Scientist: The target is a universal stress protein from Bacteroidota, possibly just one domain of it, and the binder is a nanobody.

The target sequence is MKSILVAVDLNDKEELVLKKAAEFANSFDSKLWIVHVAAPEPDFVGYEPGPQSVRDIRAAELREKHRLIQKYADELKKKGINAESLLIQGSIIESILKEVEKLKADLLIIGHEDHDLLYKIINSDVSKKIINKSKTSVLVVPLS

The starting nanobody is EVQLVESGGGLVQAGGSLRLSCVASGITLKHSTLAWYRQPPGNERDWVATIYKDLTAYADSVKGRFTVSRDNAKNTLYLQMNSLEPEDTATYYCWDRNHGIWGQGTLVTVSS

A model of the two together, with the target as the first chain:
Amino acid sequence: MKSILVAVDLNDKEELVLKKAAEFANSFDSKLWIVHVAAPEPDFVGYEPGPQSVRDIRAAELREKHRLIQKYADELKKKGINAESLLIQGSIIESILKEVEKLKADLLIIGHEDHDLLYKIINSDVSKKIINKSKTSVLVVPLS
Amino acid sequence: EVQLVESGGGLVQAGGSLRLSCVASGITLKHSTLAWYRQPPGNERDWVATIYKDLTAYADSVKGRFTVSRDNAKNTLYLQMNSLEPEDTATYYCWDRNHGIWGQGTLVTVSS
């Protein structure tokens, strides 16, 4: 097991998922990719790139989320884990599946709470197609 | 069942006030960028206001009259609308950037 991808929502429950991911990465001496996907702006009339004030808030959000995910990676590095952070902007399920393929991850780790959109990766028609092609193992960590 | 549910819409006279609420279930709004959009009859959906933590932004047409806020304990986004004008008549939608979901909308009608 050379690489592990853990997807987090940055919703105050990510430490549970990260603890489990760290256990696996430590046990297998794996590269750990900590990934957060930020959804894009809603699609509306040829509106591009949007008001400056909205773009400024979006930039502030992305900077804060990047800072937080980098902080988690740094904390794991202090524990001797080869961790990296990755912030992606896009459709959540599609972006995670694309990164699993791009990074050649041997394991995908996701959290589960009752209505976590990341949980749909396993149960969607898209997820079934990707699982059949890539055979990537998925670990689901309960958050409740 | 992840959903956003708007409420507080209705008929109001010009110069009046309304407070819209958007309650989330199945997700936590605390760390999301949240927004209000509105769709006037026969028109496209327009941006109204955005909030991320303590940062807020407003469309020029509502600045000074509308206030976006959030109550993380109640998992709720608010829009306080004051000094309403007939041009504010629209269906108002809340939106959560992080989860990519919309509410169902609540109709606001401002009569002259």

Where is the site?

Colleague: It spans a helical stretch of the target, including Ser53, Ile57, Glu61 and Glu64, and loops around Asp12 and Ala39 to Pro42, with Ile92 nearby. Numbering is sequential along each chain, not by an antibody scheme. All structures and binding effects here are computed estimates that experiments would have to confirm.

Scientist: Is D54T in CDR2, with G100E in CDR3, favourable or unfavourable for binding?

Colleague: Favourable, as predicted, so the pair becomes the baseline, our best design so far. Binder position 54 has no lasting contact either way. Gly100 only grazes the target's Ala39, whereas Glu100 rests against Ala39 and Ile92 and hydrogen-bonds to the Ile92 backbone. Elsewhere, the binder's Tyr52 gains a hydrogen bond to target Glu64, and its N-terminus leaves target His115. Glu100 is the likelier contributor, though the pairing leaves that unproven.

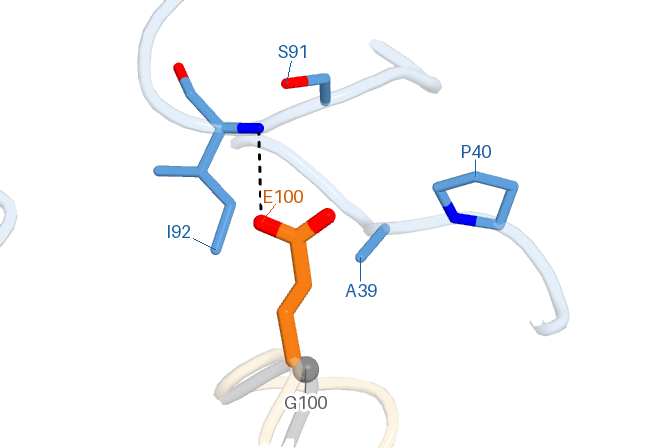
G100E near target Ala39 and Ile92, with the old side chain gray, the new one orange and target residues blue. Each close-up shows one of several predicted models, with close polar atoms joined by dashes; the text counts only contacts that most of the models share.

Scientist: Does the variant with Y52W and L55Y, both in CDR2, show enhanced affinity over the baseline?

Colleague: No, predicted affinity is diminished. Trp52 spreads across the target's Ile57, Ala60, Glu61 and Glu64 but lacks tyrosine's hydrogen bond to Glu64. Tyr55 touches target Ile57 as leucine does. Extra bulk may fit this helix poorly, but neither substitution can be singled out.

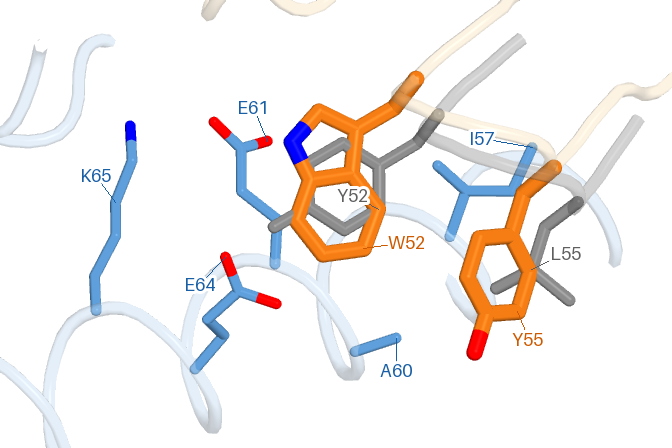
Y52W and L55Y beside target Ile57, Ala60, Glu61 and Glu64.

Scientist: What is the expected affinity change for I101E in CDR3?

Colleague: None to speak of is predicted, so Ile101 stays. Neither side chain holds a contact with the target, which probably explains why exchanging a hydrophobic group for a charge matters so little.

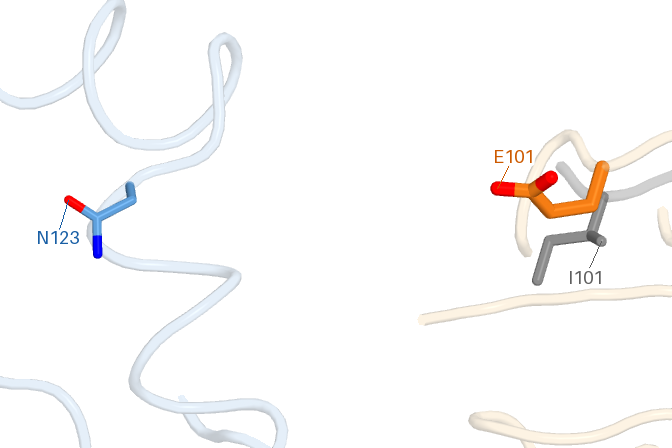
I101E shown with target Asn123.

Scientist: Can K30N in CDR1 out-bind the baseline?

Colleague: No, the predictions have it tying. Lys30 forms a salt bridge with target Asp12 in the starting design but only brushes it in this baseline, and Asn30 merely brushes target Asn11. The binder's Thr28 gains a hydrogen bond to target Lys13. The charge at position 30 seems dispensable, though lysine is kept.

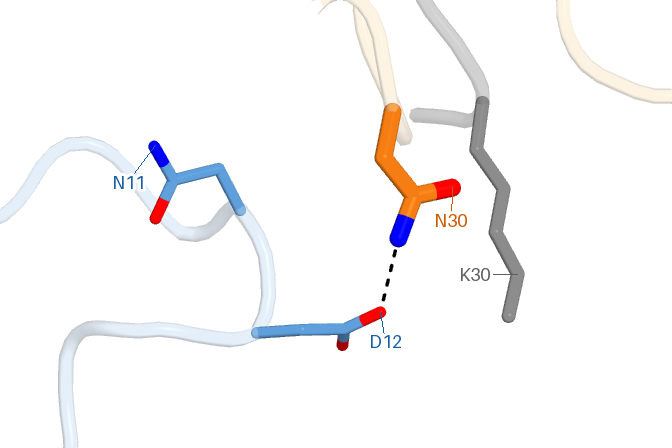
K30N near target Asn11 and Asp12.

Scientist: Is E100W in CDR3 favourable or unfavourable?

Colleague: Unfavourable for predicted binding. Tryptophan lies along the target loop from Ala39 to Pro42, giving up glutamate's contact with Ile92 and the hydrogen bond to its backbone. That polar anchor seems worth more than a broad aromatic surface.

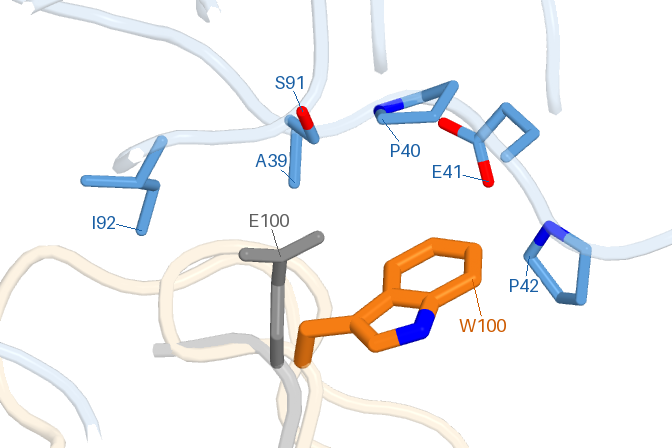
E100W beside target Ala39 to Pro42 and Ile92.

Scientist: Does Y52F combined with E100G enhance affinity?

Colleague: No, computed affinity is diminished. Phe52 still covers the target helix but has no hydroxyl to bond with Glu64, and Gly100 loses hold of the target's Ala39 and Ile92. Either loss could be responsible.

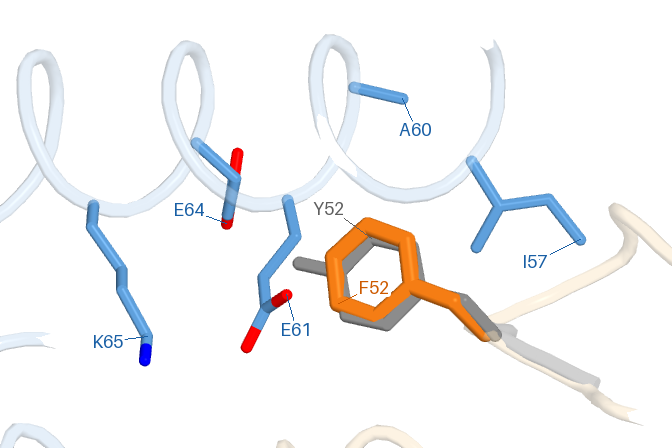
Y52F beside target Ile57, Ala60, Glu61 and Glu64.

Scientist: What affinity change is expected for A57Q in CDR2?

Colleague: A large predicted decrease. The binder's Ala57 sits against target Ser53. Glutamine adds hydrogen bonds to the backbone of target Ser53 and Val54 and touches target Ile57, but the binder's Tyr52 and Asn98 lose their hydrogen bonds to target Glu64 and Glu61. I infer that accommodating a longer side chain disturbs the fit along the helix.

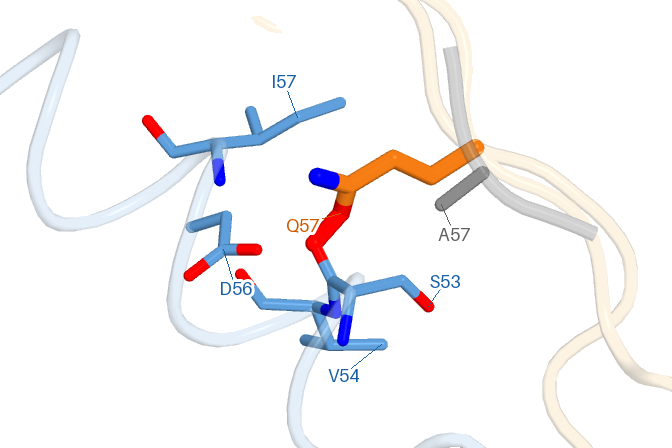
A57Q near target Ser53, Val54 and Ile57.

Scientist: Can Y52M out-bind the baseline?

Colleague: No, it is predicted to fall far short. Tyr52 lies against the target's Ile57 and Glu61 and bonds to Glu64, while methionine yields no reliable binding arrangement. A flexible hydrophobic chain may be a poor replacement for a flat ring.

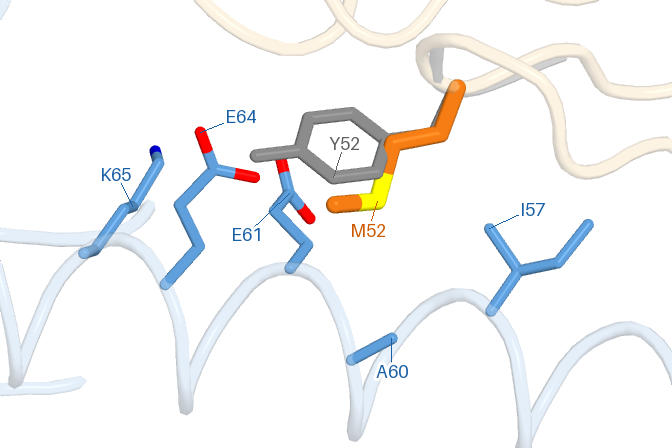
Y52M shown with target Ile57, Glu61 and Glu64.

Scientist: Is Y52R favourable or unfavourable?

Colleague: Strongly unfavourable in the predictions. Arginine could in principle pair with the target's Glu61 or Glu64, yet no trustworthy complex emerges. Opposite charge apparently cannot make up for losing the ring against target Ile57.

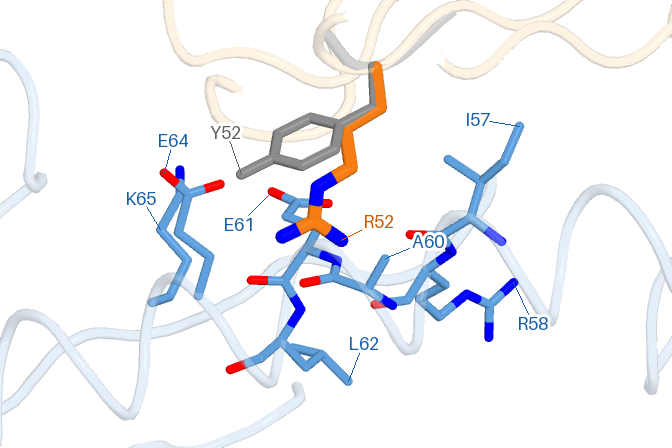
Y52R overlaid on the baseline pose, with target Ile57, Glu61 and Glu64.

Scientist: Does R97Q in CDR3 enhance affinity?

Colleague: Yes, predicted affinity is enhanced, and this becomes the baseline. Arg97 forms salt bridges with the target's Glu41 and Glu61 but also sits close to its positively charged Arg58. Glutamine gives up the bridges while keeping the hydrogen bond to the target's Ala39 backbone and contact with Pro40 and Glu41. Relief of repulsion plausibly outweighs the losses. The binder's Tyr52 also loses its bond to target Glu64, so that bond looks optional.

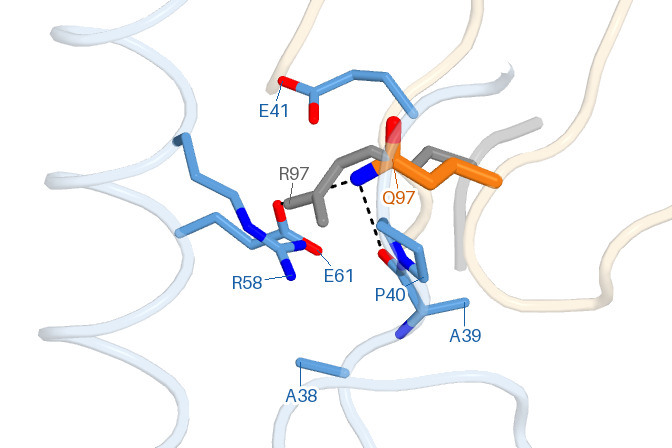
R97Q among target Ala39, Pro40, Glu41, Arg58 and Glu61.

Scientist: What change in affinity is expected for Y52P?

Colleague: A large decrease is predicted. Tyr52 now covers the target's Ile57, Ala60 and Glu61, and with proline the nanobody finds no convincing placement. Proline removes the aromatic face and may also distort CDR2.

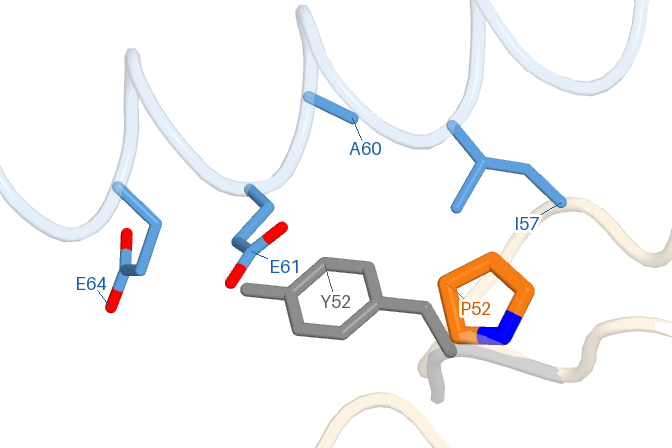
Y52P overlaid on the baseline pose, with target Ile57, Ala60 and Glu61.

Scientist: Can A57D out-bind the baseline?

Colleague: No, it falls far short in the modelling. Alanine's contact with target Ser53 gives way to an uncertain complex. Together with the glutamine result, this suggests little room for a larger polar group, and burying a charge could add to the cost.

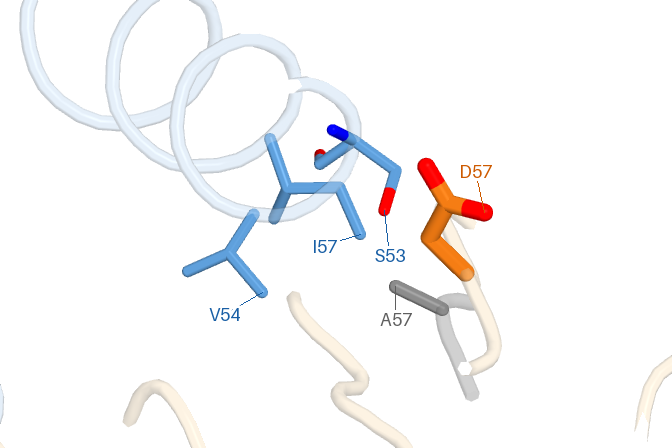
A57D shown with target Ser53, Val54 and Ile57.

Scientist: Is G26F in CDR1, with T56P in CDR2, favourable or unfavourable?

Colleague: Unfavourable, by prediction. Gly26 skims the target's Glu113 and Asp114, while Phe26 finds no stable contact. Position 56 only grazes target Ile57 either way, but the binder's Leu55 loses its contact there. Both substitutions restrict the backbone, so either could reshape its loop.

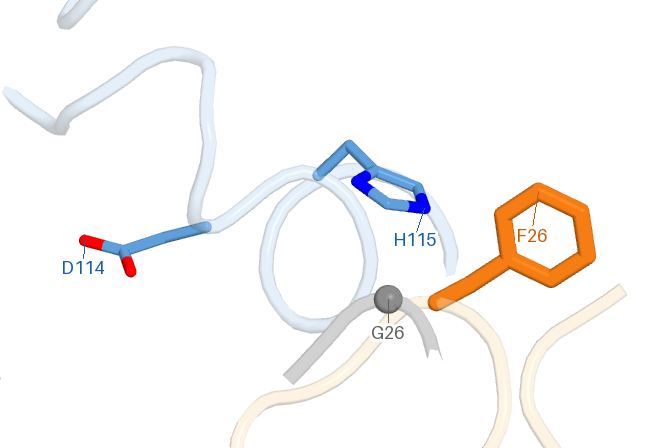
G26F near target Asp114 and His115.

Scientist: Does N98G in CDR3 enhance affinity?

Colleague: Yes, computed affinity is enhanced, and Gly98 joins the baseline. Asn98 lightly touches the target's Glu61, Lys65 and Ile92, and glycine only Ile92. The binder's His31 gains a backbone hydrogen bond to target Lys65, while a little packing is lost elsewhere. The contacts don't clearly explain the gain; glycine may let the loops settle better.

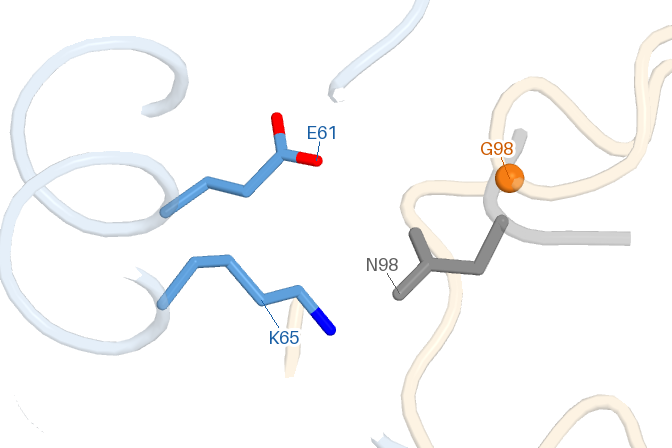
N98G near target Glu61 and Lys65.

Scientist: What is the expected affinity change for T50I in CDR2?

Colleague: A predicted decrease, so threonine stays. Thr50 rests against target Ile57, whereas isoleucine meets target Val54 instead, and the bond from binder His31 to target Lys65 disappears. The larger side chain may nudge the nanobody out of position.

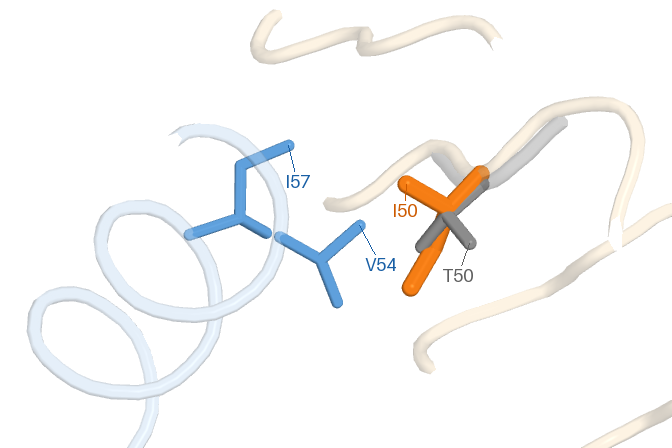
T50I beside target Val54 and Ile57.

Scientist: Can Y52N out-bind the baseline?

Colleague: No, it is predicted to fall far short, with no dependable docking arrangement. Asparagine can form hydrogen bonds but is probably too small to cover the target's Ile57 and Glu61 as tyrosine does.

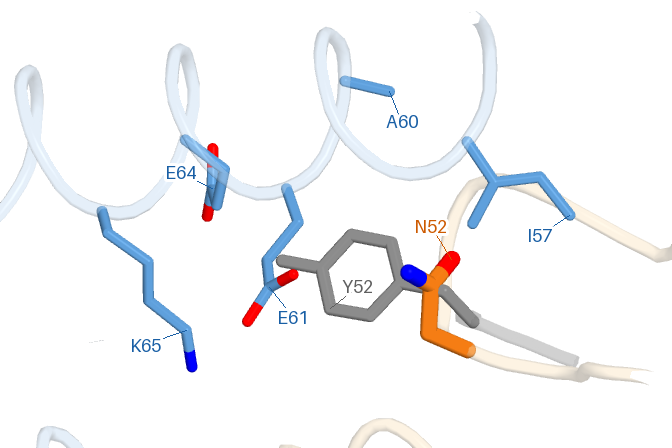
Y52N overlaid on the baseline pose, with target Ile57, Glu61 and Glu64.

Scientist: Which design comes out best overall?

Colleague: The one carrying D54T, R97Q, N98G and G100E. It is predicted to bind far better than the start, with a confidently modelled interface.

Its sequence is EVQLVESGGGLVQAGGSLRLSCVASGITLKHSTLAWYRQPPGNERDWVATIYKTLTAYADSVKGRFTVSRDNAKNTLYLQMNSLEPEDTATYYCWDQGHEIWGQGTLVTVSS

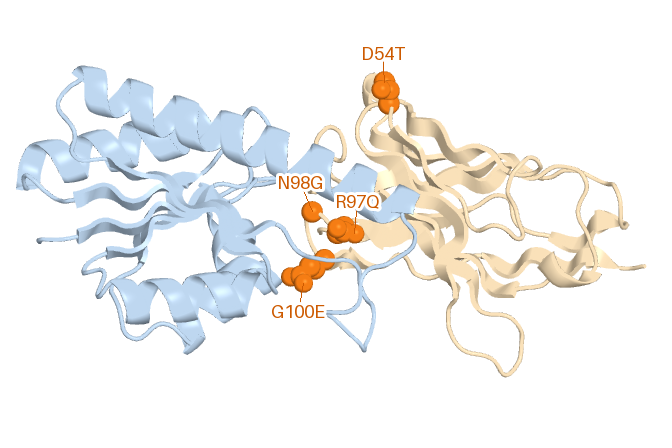
The final complex, with the target pale blue, the binder pale orange and side chains that differ from the start as orange spheres.

Scientist: So what does this target want from a binder?

Colleague: Along the target helix, the predictions favour Tyr52 over Ile57 and Glu61, supported by Thr50 and Leu55, with a small Ala57 against target Ser53. In CDR3 they favour neutral Gln97 bonding to the target's Ala39 backbone, glycine at 98, and Glu100 reaching the target's Ile92 backbone.

Other contacts persist but are untested by substitution: the binder's Tyr37, Trp95 and Trp102 against target Pro42, Trp47 against target Pro51 and Val54, His31 with target Asp12, and Thr33 with target Glu61. Binder positions 30 and 101 look tolerant.

The predictions argue most strongly against non-aromatic residues at binder position 52 and larger polar ones at 57. They also disfavour isoleucine at 50, tryptophan at 100, and arginine at 97, where its charge sits beside the target's Arg58.